# A nanobody against KhpA: review of the interface

The target was the RNA-binding protein KhpA from Armatimonadota, possibly a single domain of it: MSAEPTSPNEDPVAGLLLCIVRGIVDQPDRVELRSIDHGSETSYEVAVAQEDLGKVIGRQGRVANALRQAARAAAMPTRRRVQVEIVS

The starting design was a nanobody, numbered here sequentially along its chain: QVQLQESGGGLVQAGGSLRLSCAVSGITFSDLELYWYRQAPGKQRELVAIIFRRGTTYYADSAKGRFTISRDNTKNTVYLQMDNLKPEDTAVYYCNAKDQYDDYWGQGTQVTVSS

In silico complex, binder last:
Amino acid sequence: MSAEPTSPNEDPVAGLLLCIVRGIVDQPDRVELRSIDHGSETSYEVAVAQEDLGKVIGRQGRVANALRQAARAAAMPTRRRVQVEIVS
Amino acid sequence: QVQLQESGGGLVQAGGSLRLSCAVSGITFSDLELYWYRQAPGKQRELVAIIFRRGTTYYADSAKGRFTISRDNTKNTVYLQMDNLKPEDTAVYYCNAKDQYDDYWGQGTQVTVSS
Repeated sequence: MSAEPTSPNEDPVAGLLLCIVRGIVDQPDRVELRSIDHGSETSYEVAVAQEDLGKVIGRQGRVANALRQAARAAAMPTRRRVQVEIVS
Repeated sequence: QVQLQESGGGLVQAGGSLRLSCAVSGITFSDLELYWYRQAPGKQRELVAIIFRRGTTYYADSAKGRFTISRDNTKNTVYLQMDNLKPEDTAVYYCNAKDQYDDYWGQGTQVTVSS
């Protein structure tokens, strides 16, 4: 799993989301992540190529749900609330 | 108490249209991702469409080009416009709302497409 120059502030949640999403899409170089702090909550916007949107959502939405749960787990040591939004 | 109330199902002839609605109360609607699922008799529940908080939409292959998901944050309601309906679309359709930590489900509305 390689470090990405666009990882925001070496945030473990951001790093995990980027690693997973780049591993499952056909165009990993088009994956971007923005993190936005709202005080006690951090929002992660994961942008993917439109052609890869279905891969990030997965059958029955299972991949999107798994990404959300992984972000929650990665955020547990900091006790921060997190939100994951998939955009294209 | 979070409540999801579907409406708009019914019997329609093949080639016809229906608009499903799901009214949500008891939670901040603008924080929700909204999903439509369906389940035909003897089949697993399958995803039909998603609308994310910021408006990105996703459609299963069976729905592309025929179905449109939309949301009205002033009415706390998500919609599924279903056009050119086929007998294969016959199913119970479920509204599902997700926030970061919880799932909420409606009780479902029956859609029956006659040939």

The binder's CDR2 met the target's strand around Glu85 and a helical patch formed by Leu53, Gly54 and Ile57. CDR1 faced the target's Arg68, CDR3 lay against Arg72 and Arg81 to Gln83, and framework residues held the Gln60 loop. All structures and outcomes below were computed, and none was measured.

## The CDR loops along the helices and strand

The first trial changed CDR3 lysine 98 to arginine, which decreased predicted affinity. The lysine had only grazed the target's Arg68, and the variant could not be placed reliably. A bulkier cation may have fitted poorly beside that arginine.

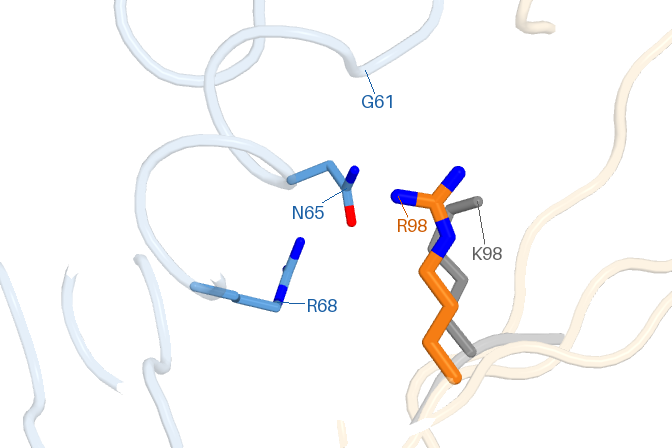
Lysine 98 to arginine near the target's Arg68, with the old side chain gray, the new one orange and target residues blue. In every panel, a dashed line is a polar contact in that particular model; some don't hold up in repeat predictions, and the text doesn't count them.

With threonine 56 to lysine, threonine 57 to asparagine and tyrosine 58 to aspartate together in CDR2, modelled binding worsened sharply. No dependable pose emerged. Tyr58 had covered the target's Leu53, Gly54 and Ile57, while the threonines made only glancing contact. Replacing that ring with a charge was a plausible cause, though not an isolated one.

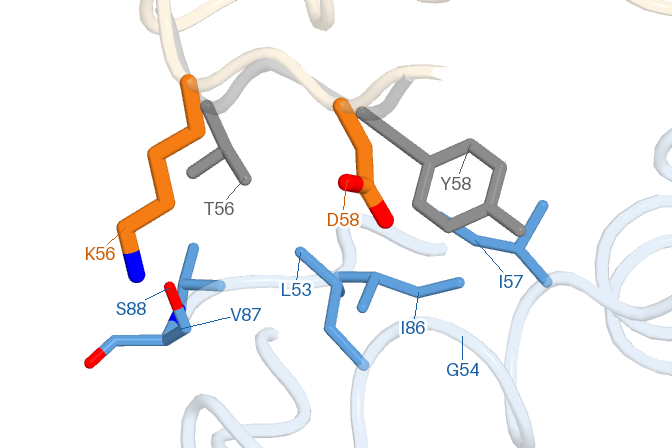
Tyrosine 58 to aspartate and threonine 56 to lysine, overlaid on the earlier pose near the target's Leu53, Ile57 and Ile86.

Predicted affinity after tyrosine 35 to glutamate, in CDR1, stood about level with the starting design's. The tyrosine had brushed the target's Arg68, and the glutamate formed no lasting contact despite its complementary charge. The substitution was not kept.

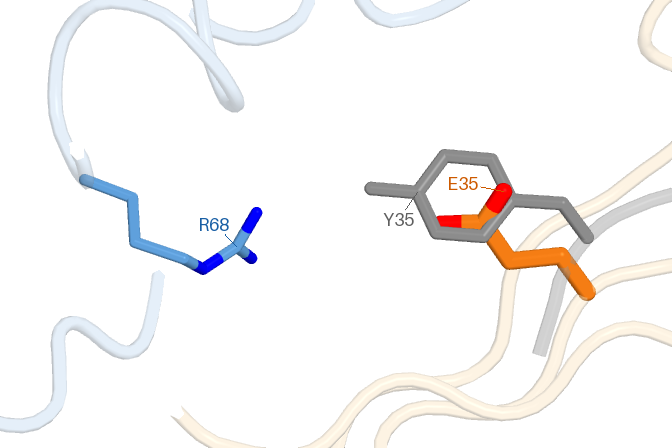
Tyrosine 35 to glutamate beside the target's Arg68.

The variant with CDR2 arginine 53 to glutamine was predicted to associate less readily. The arginine had packed against and hydrogen-bonded to the target's Gln83, with its backbone bonded to Glu85. Glutamine gave no reliable pose, perhaps because it replaced that packing poorly.

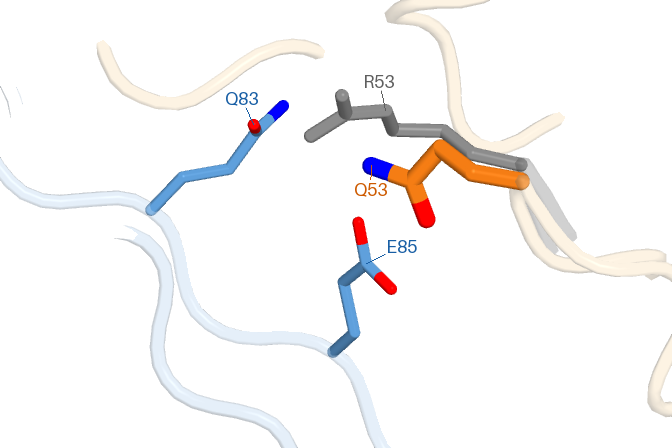
Arginine 53 to glutamine beside the target's Gln83 and Glu85.

Changing CDR3 tyrosine 101 to methionine did not appreciably alter predicted affinity. Methionine still lay against the target's Arg72 but gave up the packing on Arg81 and the hydrogen bond to Val82's backbone. The binder's Gln100 took up contact with Arg81, possibly compensating. Tyrosine stayed.

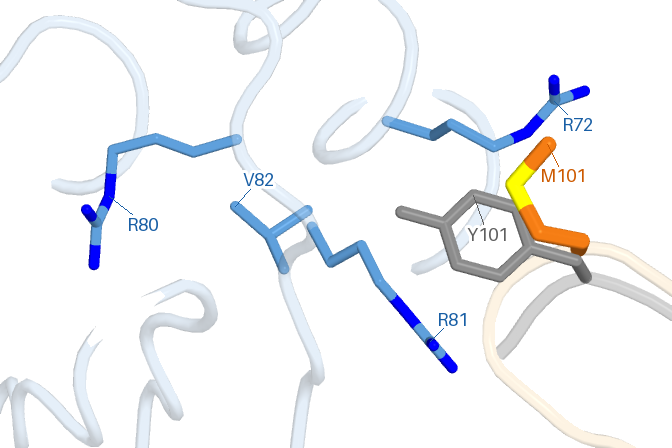
Tyrosine 101 to methionine among the target's Arg72, Arg81 and Val82.

Modelled binding with tyrosine 35 to leucine worsened, and the pose became uncertain. Since glutamate had been tolerated here, the loss of the ring's faint contact with the target's Arg68 did not explain the result.

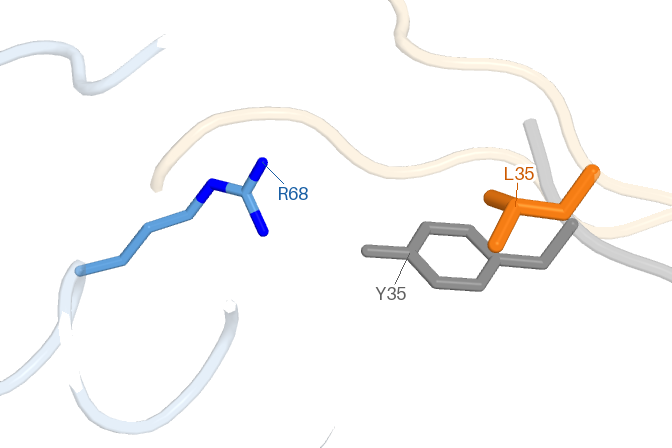
Tyrosine 35 to leucine beside the target's Arg68.

After threonine 56 to glutamate, tyrosine 58 to arginine and CDR3 aspartate 99 to threonine, predicted affinity stood far below the starting design's. No trustworthy pose remained. Charges had again been placed by the target's nonpolar Leu53 and Ile57, a likely mismatch, but the individual effects could not be separated.

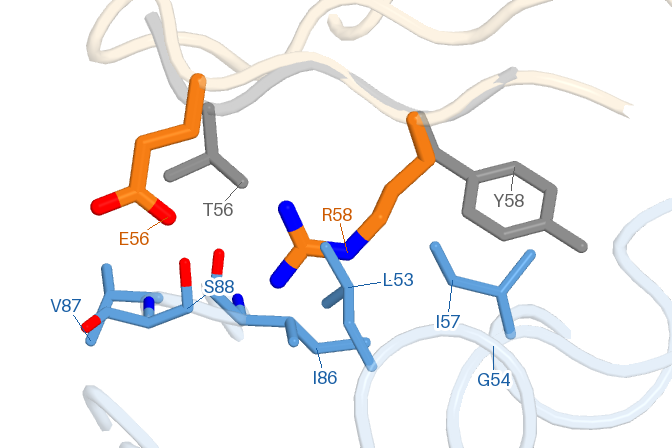
Tyrosine 58 to arginine and threonine 56 to glutamate, overlaid on the earlier pose near the target's Leu53, Ile57 and Ile86.

The variant with aspartate 99 to leucine was expected to associate about as readily as the starting design. The aspartate had scarcely reached the target's Arg68, and leucine found no steady partner, suggesting a peripheral side chain. It was not carried forward.

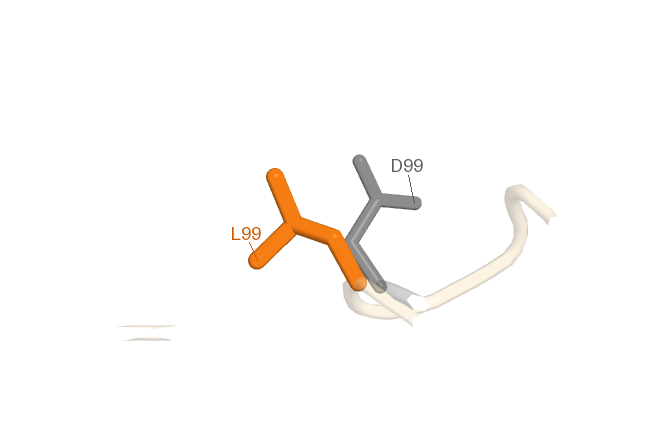
Aspartate 99 to leucine, with no target residue close enough to draw.

## CDR1 and CDR2 around the target's Glu85

Changing CDR1 glutamate 33 to glutamine increased predicted affinity, making this the best design so far. The glutamate had formed a salt bridge with the target's Arg68 but sat close to the like-charged Glu85. Glutamine instead hydrogen-bonded to the backbone of Val84, and the binder's Phe52 gained packing on Glu85. Removing the repulsion and engaging the strand apparently outweighed the lost bridge.

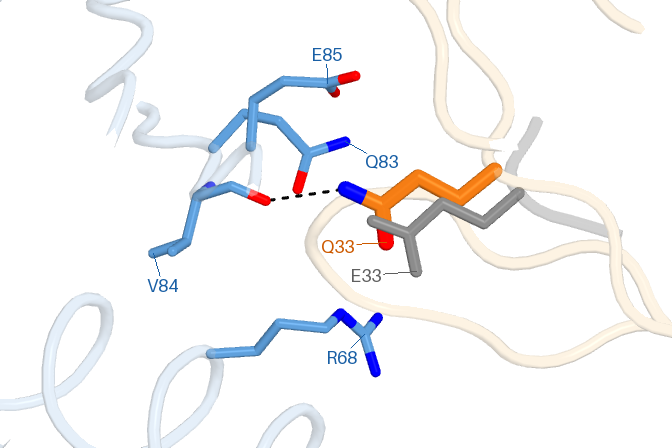
Glutamate 33 to glutamine among the target's Arg68, Val84 and Glu85.

Modelled binding with arginine 53 to lysine held, and arginine stayed. In the Gln33 design, the arginine had formed salt bridges with the target's Glu41 and Glu85. Lysine traded these for hydrogen bonds to Ser43 and Gln83, while keeping the packing and backbone bond at Glu85.

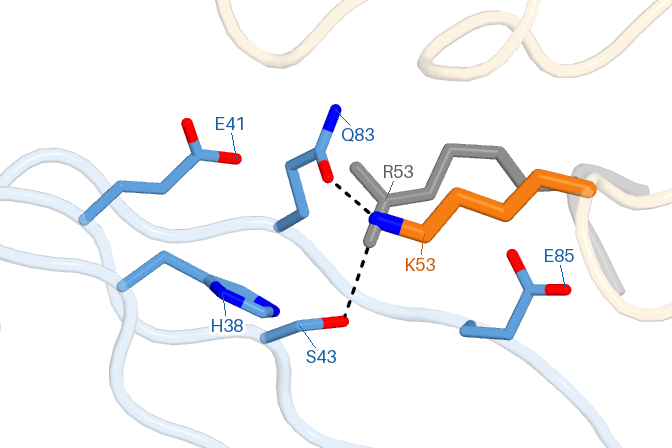
Arginine 53 to lysine near the target's Glu41, Ser43, Gln83 and Glu85.

Predicted affinity after arginine 53 to isoleucine stood above that of the best design so far, and the substitution was kept. Isoleucine gave up the salt bridges but preserved the packing on the target's Gln83 and Glu85 and the backbone bond to Glu85. Packing therefore seemed to matter more than charge. A branched, strand-favoring side chain may have supplied it better than glutamine, although glutamine had been tried before position 33 changed.

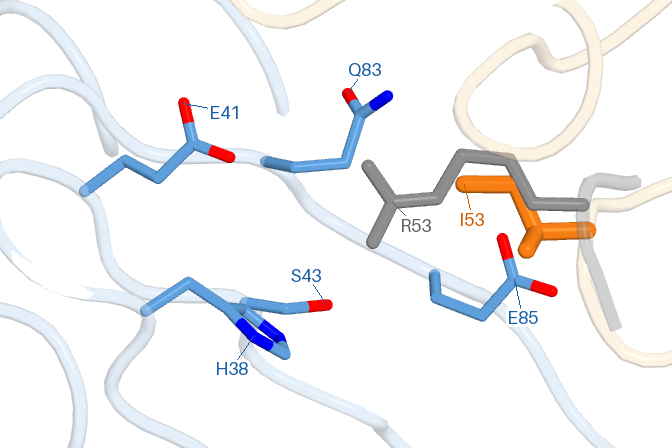
Arginine 53 to isoleucine near the target's Glu41, Gln83 and Glu85.

The variant with threonine 56 to aspartate was predicted to associate far less readily than the best design so far. Threonine now rested on the target's Leu53, and aspartate left no credible pose. Burying a carboxylate against that nonpolar surface was probably costly.

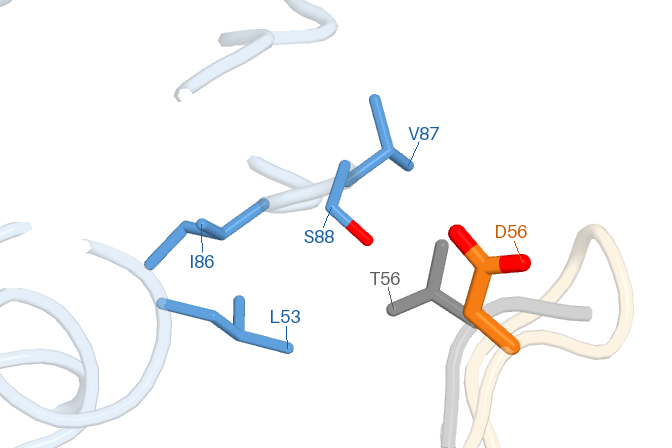
Threonine 56 to aspartate near the target's Leu53, Ile86 and Val87.

Changing CDR2 arginine 54 to lysine left predicted affinity essentially unaltered. Both residues formed a salt bridge with the target's Glu45, bonded to Glu85 through their backbone and packed on Glu85 and Val87, despite the nearby Arg34. Arginine remained in the design.

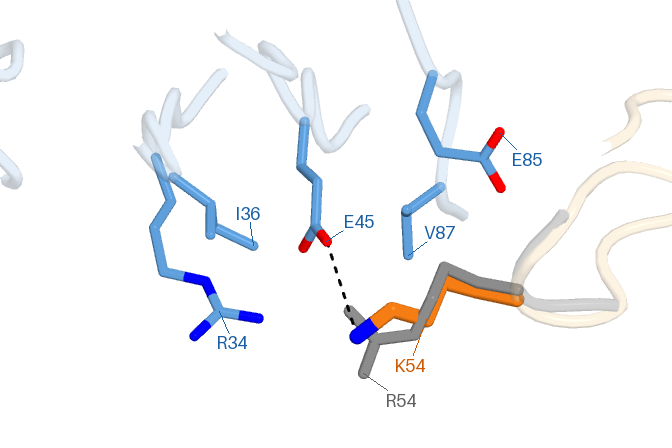
Arginine 54 to lysine among the target's Arg34, Glu45, Glu85 and Val87.

Modelled binding with arginine 54 to aspartate worsened greatly, with no reliable pose. A short acid could neither pair with the target's Glu45 nor readily reproduce the packing, and it probably repelled both Glu45 and Glu85.

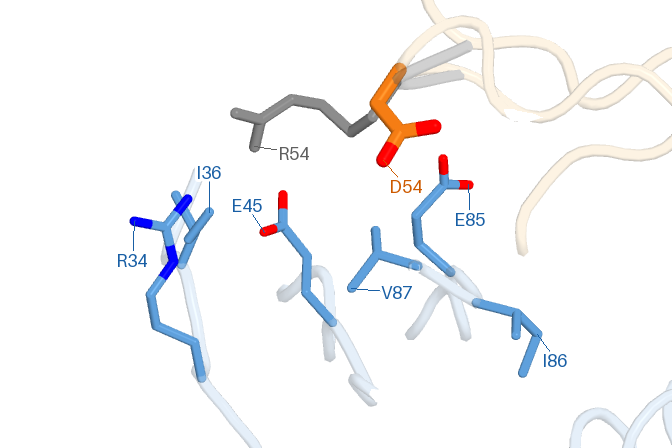
Arginine 54 to aspartate, overlaid on the earlier pose near the target's Arg34, Glu45 and Glu85.

## CDR3 and the loops beside it

After arginine 54 to lysine, aspartate 99 to phenylalanine and glutamine 100 to arginine, predicted affinity stood above that of the best design so far. All three were carried forward. Arg100 formed a salt bridge with the target's Glu41, where glutamine had made a hydrogen bond, and still packed on Arg81 despite their like charges. Its backbone bonded to Arg68 instead of Arg72. Phe99 made no steady contact, losing the aspartate's backbone bonds to those arginines, while the binder's Tyr101 regained its bond to Val82. Lys54 alone had made little difference, which pointed to the CDR3 pair without singling out either member.

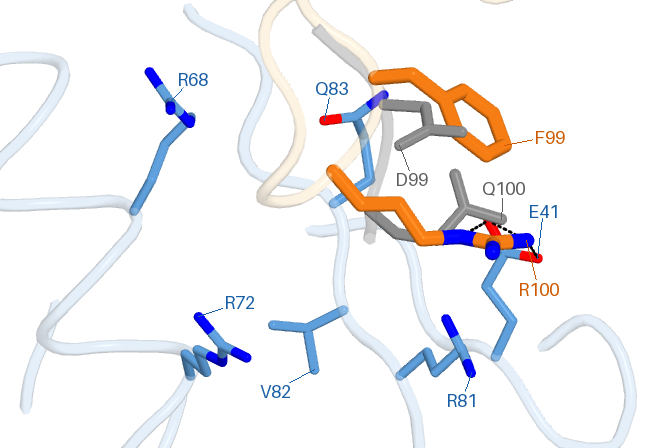
Glutamine 100 to arginine and aspartate 99 to phenylalanine near the target's Glu41, Arg68, Arg72 and Arg81.

The variant returning glutamine 33 to glutamate was predicted to associate far less readily than the best design so far. The salt bridge with the target's Arg68 came back, but hydrogen bonds to Val84's backbone and to Glu85 gave way to a like-charge approach to Glu85. This supported the earlier reading of the position.

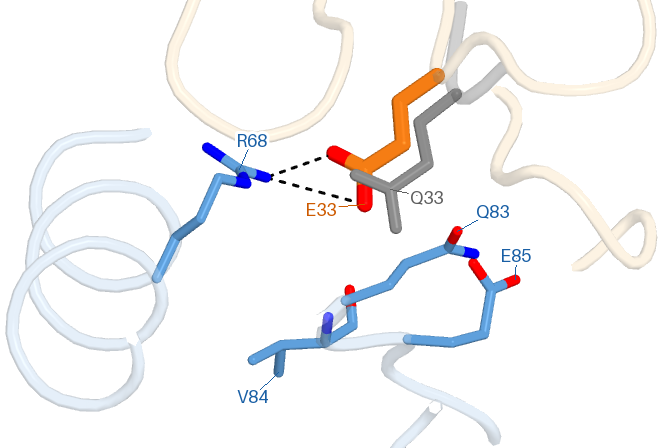
Glutamine 33 to glutamate among the target's Arg68, Val84 and Glu85.

Combining phenylalanine 52 to leucine, threonine 56 to proline and tyrosine 101 to tryptophan greatly decreased predicted affinity. The complex could not be modelled with confidence. Phe52 had packed on the target's Ile57, Glu85 and Ile86, Thr56 on Leu53, and Tyr101 on Arg72 and Val82. Lost packing, a constrained CDR2 backbone or crowding by tryptophan could each have contributed.

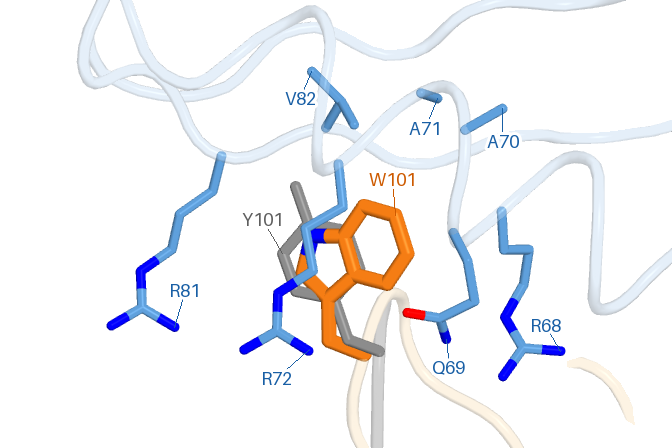
Tyrosine 101 to tryptophan, overlaid on the earlier pose near the target's Arg72, Arg81 and Val82.

## What the target wants from a binder

The best design overall carried Gln33, Ile53, Lys54, Phe99 and Arg100, and was predicted to bind far better than the start, with a confidently modelled interface: QVQLQESGGGLVQAGGSLRLSCAVSGITFSDLQLYWYRQAPGKQRELVAIIFIKGTTYYADSAKGRFTISRDNTKNTVYLQMDNLKPEDTAVYYCNAKFRYDDYWGQGTQVTVSS

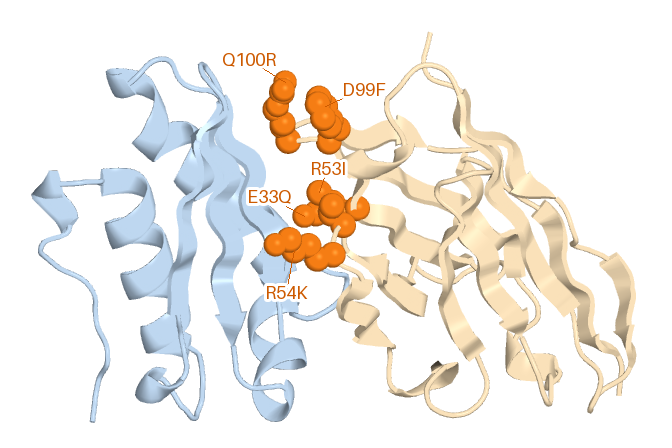
The final complex, with the target pale blue, the binder pale orange and side chains that differ from the start as orange spheres.

The predictions favored a binder that engaged the target's strand from Val82 to Glu85 through backbone hydrogen bonds and close packing. That meant neutral glutamine at binder position 33, isoleucine at 53, and lysine or arginine at 54 facing the target's Glu45. In CDR3, Arg100 reached the target's Glu41 but was favored only in combination with Phe99 and Lys54, and position 101 accepted tyrosine or methionine against Arg72.

The binder's Ile50, Phe52, Thr56 and Tyr58 covered the target's nonpolar Leu53, Ile57 and Ile86, while Tyr37 and Leu47 held Gln60. Of these binder positions, only 56 was changed alone, so the case for the others was less direct.

The predictions disfavored acids at binder positions 33, 54 and 56, combinations that put charges at 56 and 58, and, less strongly, Leu35, Gln53 and Arg98. A salt bridge to the target's Arg68 did not appear worth placing an acid beside its Glu85.